# A minibinder on a transthyretin-like protein

Our target is a transthyretin-like family protein from Caenorhabditis. Its site is built mostly from strands: a face mixing acidic and aromatic side chains, an exposed strand edge near the C-terminus, and some neighbouring loops.

Here is the target: MKLFLAIFLIPVSFAWHGTVHVTGQLKCNGKPYADDLVQVWEHKFIGHEVWYEGWTDHNGNFSIEASGHEHGFAFAVYPYIWIPNYCNTQIEHGKPRCTKNLVQIYIPKEFISYANHPRVFNIGTIDLEKAEGKNFKSIEQFFGYHQECRSY

And here is our starting binder, 72 residues long: MARRRRLTMTLEPVRVGGGRYVLGRLVLHERVDGRHRRRVYRSWLVPAADVDDDFPARLFLVASREVRRRLR

The predicted pose of the binder on its target:
């Protein structure tokens, strides 16, 4: 017994440990989107937390097993795949390369395991030149404002 | 060959005390011996009204020089 006590007895375990296994392939204009980031995040009650970040292979494929947990009054996790999309972006002289958008795919609840046996959620092949996602165009679209930049 | 680094600047919307802000983070991504490591070296909280279309690029260039110096 014991120990999750805050000086009073709450009879339940408060940790909700969710696990996912996600796979897919990313392409850009028919070619593999190789050697670039794919992440799994969780939408928490306050903020977001990265569970895992992986890199696509030479063929643009990824396979990620990731997990996270919640405490207290959170009774589930809300994980999503997050893909910074640099397809059809270019380095302009004196400026870094920045994402076209950021692709977000929430993982359906049936693919989330609380017993560490997740079924594979395969997103198939995503053509990043056509993918929709979060993109900052102006401050009037504040809730959609997301961008990532790098020197390559 | 067992190590790869990439430095990125990420920007996302947040609300603090009812105000609208953009949270900027300078993030180092590494892959060492098959393990991934993600470290946030610096964060900024900028009022949304002060952000224009070129702000992310300008901030990234300034901040990345500082971090690259430390990584030597």
């Amino acid at each position: 017994m014991k120990l999750f006590l805050a000086i009073f007895l709450i009879p339940v375990s408060f940790a909700w440990h969710g696990t996912v296994h996600v796979t897919g392939q990313l392409k850009c204009n028919g070619k593999p989107y190789a050697d670039d980031l794919v992440q799994v995040w969780e939408h928490k009650f306050i903020g977001h937390e990265v569970w895992y970040e992986g890199w696509t292979d030479h063929n643009g494929n990824f396979s990620i097993e990731a997990s996270g947990h919640e405490h207290g009054f959170a009774f589930a996790v809300y994980p999503y795949i997050w893909i910074p999309n640099y397809c059809n972006t270019q380095i302009e002289h004196g400026k870094p390369r920045c994402t076209k958008n950021l692709v977000q795919i929430y993982i359906p609840k049936e693919f989330i395991s609380y017993a560490n046996h997740p079924r594979v959620f395969n997103i198939g092949t995503i053509d990043l030149e056509k993918a929709e996602g979060k993109n900052f165009k102006s401050i009037e679209q504040f809730f959609g404002y997301h961008q990532e930049c790098r020197s390559y | 060959m067992a190590r790869r680094r990439r430095l990125t600047m990420t920007l996302e919307p947040v609300r603090v005390g009812g105000g609208r802000y953009v949270l900027g983070r300078l993030v180092l991504h590494e892959r060492v011996d098959g393990r991934h490591r993600r470290r946030v070296y610096r964060s900024w909280l900028v009022p949304a009204a002060d952000v224009d279309d070129d702000f992310p690029a300008r901030l990234f260039l300034v901040a990345s020089r500082e971090v690259r110096r430390r990584l030597r």

Strand 1 of the binder pairs with the backbone of target Gln147 and Cys149. Strands 2 and 3 lie over the face around target Glu53, and a helix rests against target Pro96.

Every structure and binding outcome we discuss comes from prediction, and none from measurement. Each mutant is made from, and compared with, the best design so far, which I call the template.

## The face around target Glu53

We begin with p.His29Asp, which brings a large predicted loss in affinity. Binder His29, on strand 2, touches target Leu37 and hydrogen-bonds to target Glu53. With aspartate, no reliable bound arrangement emerges, so we have no new contacts to read. Plausibly, the mutation trades a hydrogen bond for repulsion between acids. We keep histidine.

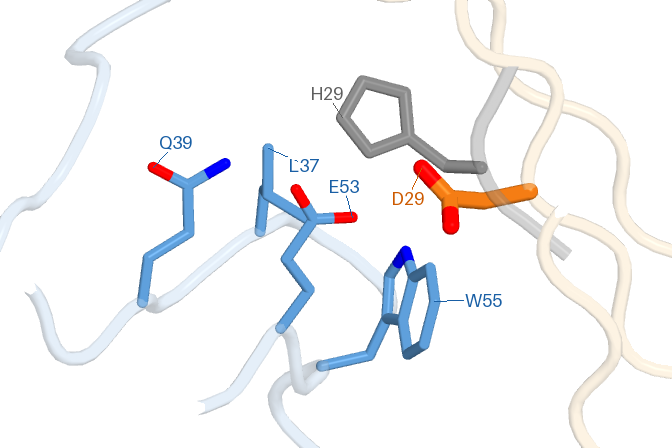
Binder p.His29Asp, with the old side chain gray, the new one orange, and target Leu37, Gln39, Glu53 and Trp55 blue. In every panel, a dashed line is a polar contact in that particular model; only those that persist from model to model count as bonds in the text.

Given p.His36Asn, we expect improved binding. On strand 3, the binder's histidine leans on target Tyr52 and Glu53 and hydrogen-bonds to the Glu53 backbone. Asparagine preserves that bond and exchanges the packing for a hydrogen bond to Tyr52. Its compact amide may simply fit these polar partners better. This mutant becomes the template.

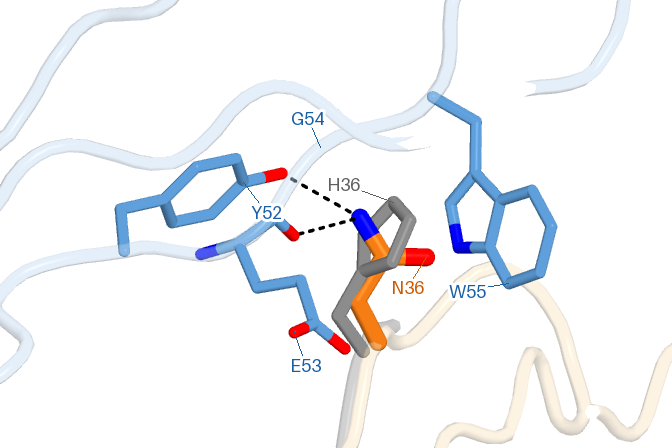
Binder p.His36Asn beside target Tyr52, Glu53, Gly54 and Trp55.

## Strand 1 and the helix

With p.Pro13Ile in place, the binder is predicted to fall far short of the template. Binder Pro13, on strand 1, nestles among the rings of target Phe142, Tyr145 and His146, whereas the isoleucine mutant cannot be placed on the target with confidence. Isoleucine is also nonpolar, so I suspect proline's shape or its constraint on the backbone is what counts. Proline stays.

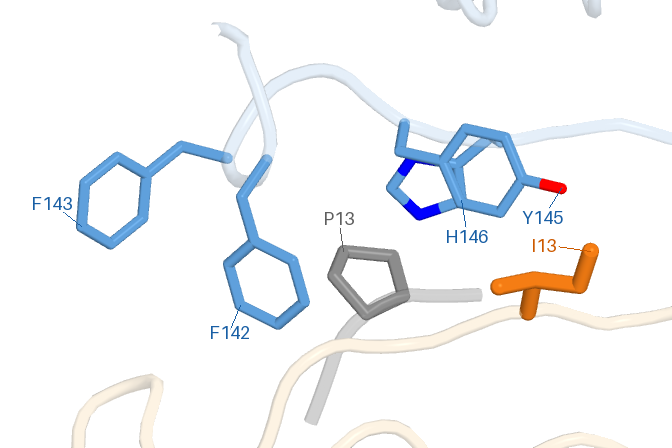
Binder p.Pro13Ile, laid onto the template's pose, with target Phe142, Phe143, Tyr145 and His146.

The p.Arg6Glu mutant, modelled with the target, seems about the same as a binder. Arg6, on binder strand 1, forms a salt bridge with target Asp36, bonds to the backbone of target Asp35 and touches Trp55, but it also sits against the like charge of target Arg150. Glutamate trades those contacts for a salt bridge with Arg150, while binder Arg4 takes over both the backbone bond and the uncomfortable closeness to Arg150. The gains and losses appear to cancel, and the template keeps arginine.

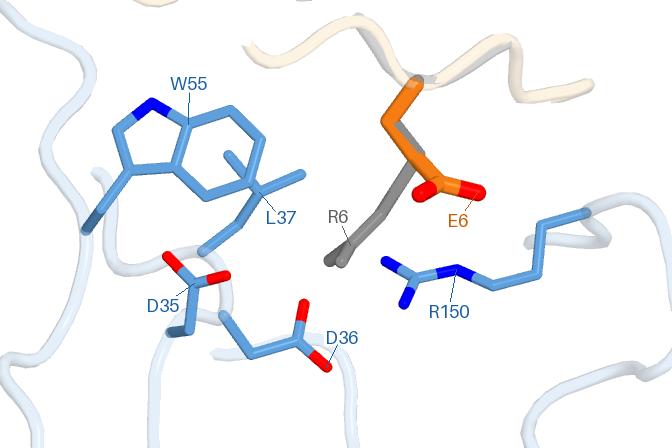
Binder p.Arg6Glu among target Asp35, Asp36, Trp55 and Arg150.

Judged against the template, p.Pro56Trp has a far looser predicted hold. Pro56, in the binder's helix, rests on target Gln147, and with tryptophan we get no trustworthy complex. The big indole may have no room here, or the helix may need its proline to sit properly. We leave this mutation behind.

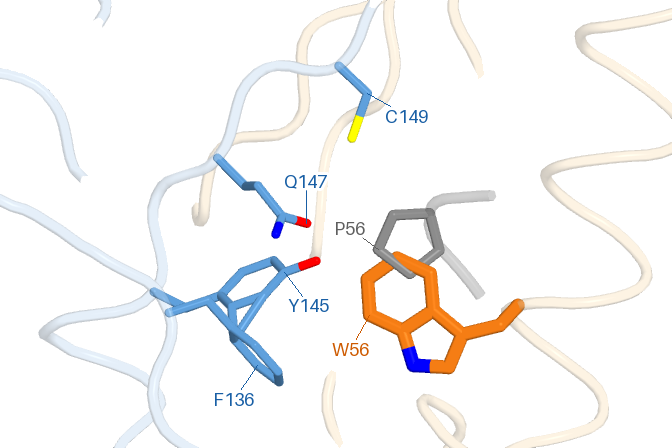
Binder p.Pro56Trp, superimposed on the template's pose, with target Phe136, Tyr145, Gln147 and Cys149.

## Beside target Val50 and Leu37

After p.Arg38Asn, computed binding deteriorates sharply. Binder Arg38 reaches from strand 3 to lie against target Trp41, Val50 and Glu53. The asparagine mutant finds no convincing position on the target. Remember that arginine has a long hydrocarbon stem as well as a charge, and a short polar amide probably cannot cover the same surface. Arginine remains.

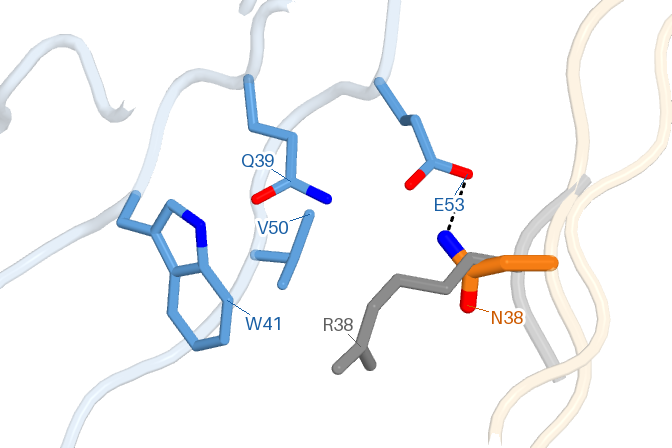
Binder p.Arg38Asn near target Gln39, Trp41, Val50 and Glu53.

Mutant p.His29Tyr, assessed against the target, shows a loss in predicted affinity. Like histidine, tyrosine touches target Leu37 and Glu53, and it reaches target Gln39 too. Binder Arg6 and Asn36 also pick up packing nearby. But the hydrogen bond from position 29 to Glu53 is gone, which suggests that extra contact does not make up for it. The template is unchanged.

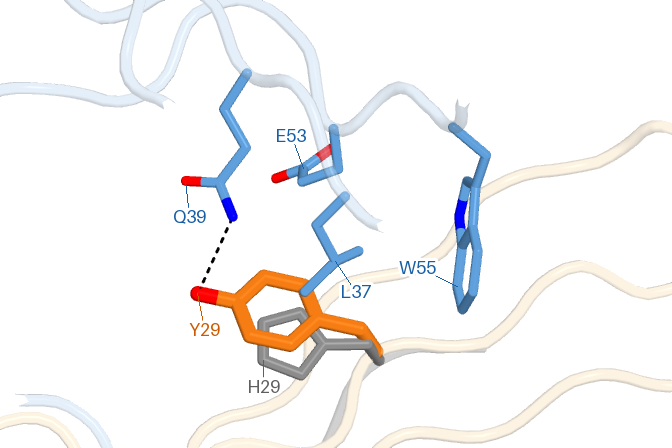
Binder p.His29Tyr with target Leu37, Gln39, Glu53 and Trp55.

## The strand pairing and its flanks

Given p.Leu11Phe, the expectation is stronger binding. Binder Leu11, on strand 1, pairs backbone to backbone with target Gln147 and packs against both that residue and target Tyr145. Phenylalanine retains the Gln147 interactions and loses the Tyr145 contact, so the contacts alone do not explain the gain. Perhaps the broad ring fills the space beside the paired strands more snugly. We carry Phe11 forward along with Asn36.

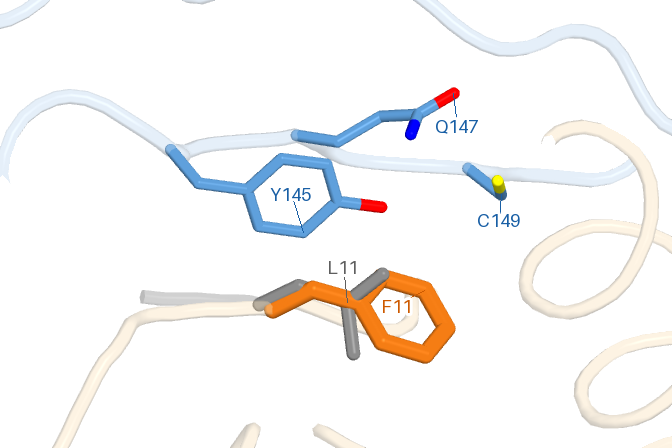
Binder p.Leu11Phe beside target Tyr145, Gln147 and Cys149.

With p.Phe11Ser, the modelled binder underperforms the template. Serine still makes the backbone hydrogen bond to target Gln147, but phenylalanine's packing against that residue disappears. Taken together, serine, leucine and phenylalanine suggest that nonpolar bulk helps here, possibly by shielding the paired backbones from water. Phenylalanine stays.

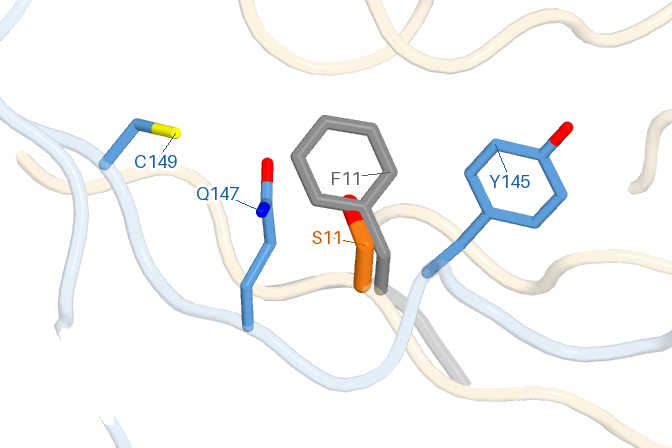
Binder p.Phe11Ser beside target Tyr145, Gln147 and Cys149.

Compared with the template, p.Arg4Trp is predicted to grip the target more loosely. Binder Arg4, early in strand 1, lies against target Asp35 and Trp55. Tryptophan holds on only to Trp55, and farther along, binder Thr8 loses touch with target Glu148. A flexible, positive side chain likely suits the acidic Asp35 better than a rigid, neutral ring does. We retain arginine.

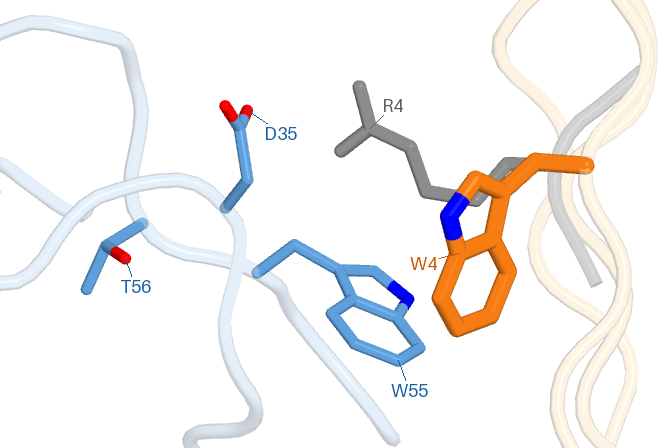
Binder p.Arg4Trp near target Asp35, Trp55 and Thr56.

After p.Glu12Ala, predicted binding improves. The binder's glutamate contacts target His146, while alanine contacts target Tyr145. Now notice the neighbours on strand 1. Binder Phe11 gains a backbone hydrogen bond with target His146 and packing against target Cys149. Binder Thr10 shifts from target Glu148 to Tyr145, and binder Pro13 lets go of target Phe143. My reading is that the smaller side chain lets the strands settle together and extend their pairing. Ala12 joins the template.

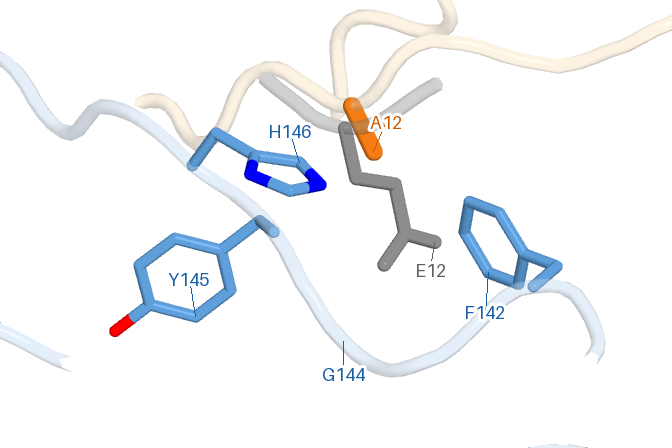
Binder p.Glu12Ala with target Phe142, Gly144, Tyr145 and His146.

## Across the binder's sheet

After p.Trp44Tyr, computed binding remains comparable. Neither ring, at this position on binder strand 3, makes lasting contact with the target, although binder Thr10 regains target Glu148. An exchange of aromatics away from the interface seems to matter little, and we do not take it forward.

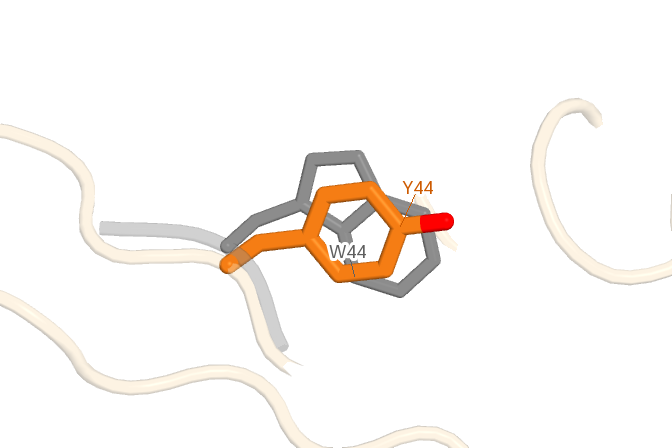
Binder p.Trp44Tyr, with no target residue near enough to draw.

Mutant p.Leu7Ile gives essentially no change in predicted affinity. Binder position 7 is on the pairing strand, yet leucine and isoleucine alike only graze target Cys149, Arg150 and Ser151. Presumably so light a contact cannot distinguish such similar side chains. The template keeps leucine.

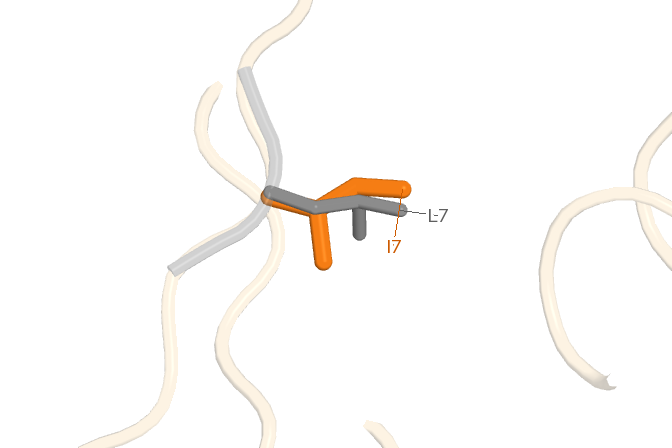
Binder p.Leu7Ile, with no target residue within drawing range.

Given p.His29Trp, we expect greatly diminished binding. Tryptophan touches target Val50 and Glu53, but gives up histidine's contact with target Leu37 and its hydrogen bond to Glu53. The disturbance spreads. Binder Arg6 abandons its bonds to target Asp35 and Asp36 for Leu37 and a salt bridge with Glu53, and binder Arg4 comes off target Trp55. With aspartate and tyrosine also faring worse, this spot appears to need histidine's combination of modest size and hydrogen bonding. His29 stays.

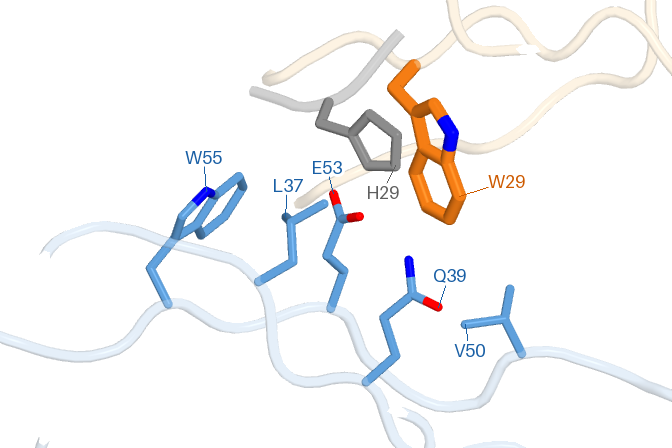
Binder p.His29Trp among target Leu37, Gln39, Val50, Glu53 and Trp55.

With p.Val32Asp in place, the binder is predicted to roughly match the template. Neither side chain, here on strand 2, steadily engages the target. Elsewhere, binder Thr10 and His29 gain packing against target Glu148 and Trp55 respectively, while binder Arg4 and Asn36 lose theirs against target Trp55 and Tyr52. Those shifts apparently balance, and we stay with valine.

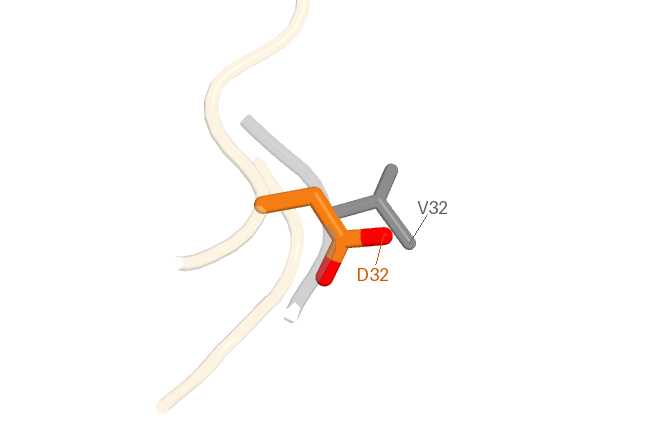
Binder p.Val32Asp, with no target residue close enough to appear.

The p.Arg38Met mutant, modelled in the complex, seems to bind about as well as the template. Arginine in this template lies against target Val50 and Glu53, and methionine does the same without any charge. Set that beside the asparagine result, and length and packing look more important here than a positive charge. The template keeps arginine.

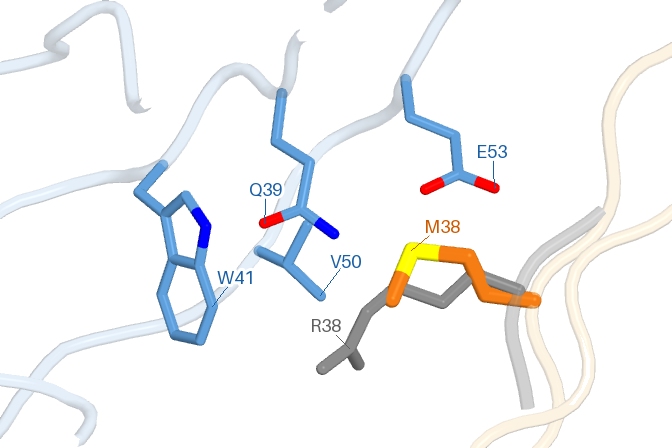
Binder p.Arg38Met near target Gln39, Trp41, Val50 and Glu53.

## The interface as a whole

The best design overall carries p.His36Asn, p.Leu11Phe and p.Glu12Ala, and it is predicted to bind far better than our starting point, with a confidently modelled interface.

Here is its sequence: MARRRRLTMTFAPVRVGGGRYVLGRLVLHERVDGRNRRRVYRSWLVPAADVDDDFPARLFLVASREVRRRLR

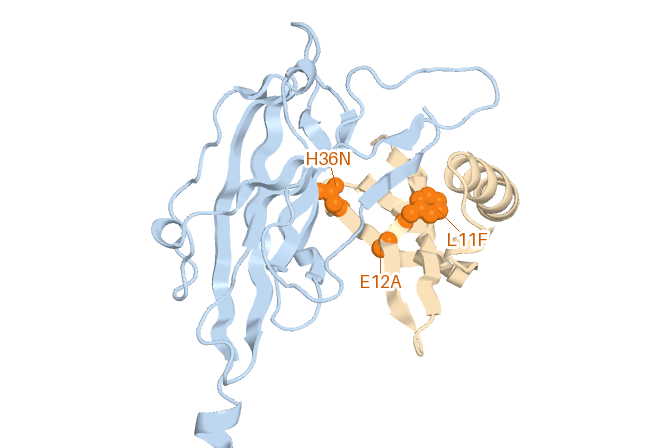
The whole final complex, with the target pale blue, the binder pale orange, and the side chains that differ from the start as orange spheres.

So what does this target want from a binder? The predictions favor a strand that pairs with its exposed edge, with binder Met9 bonding to the backbone of target Cys149, and binder Phe11 to that of target His146 and Gln147. Along the binder's strand, they favor a large nonpolar ring at 11, a small side chain at 12 and proline at 13. Arginine is preferred to tryptophan at 4, while position 6 accepts either arginine or glutamate.

Over the face around target Glu53, they favor compact hydrogen-bonding side chains, binder His29 and Asn36, together with a long side chain at 38, charged or not. In the helix they favor keeping Pro56. Binder Ala57, Phe60 and Leu61 cover target Pro96, and binder Arg68 bonds to target Ser151, though no mutant tests those positions.

As for what to avoid in the binder, the predictions count against an acid or a larger ring at 29, a short polar side chain at 11 or 38, and bulky replacements for the prolines at 13 and 56. The mutations at 7, 32 and 44, which scarcely meet the target, leave predicted binding about where it is.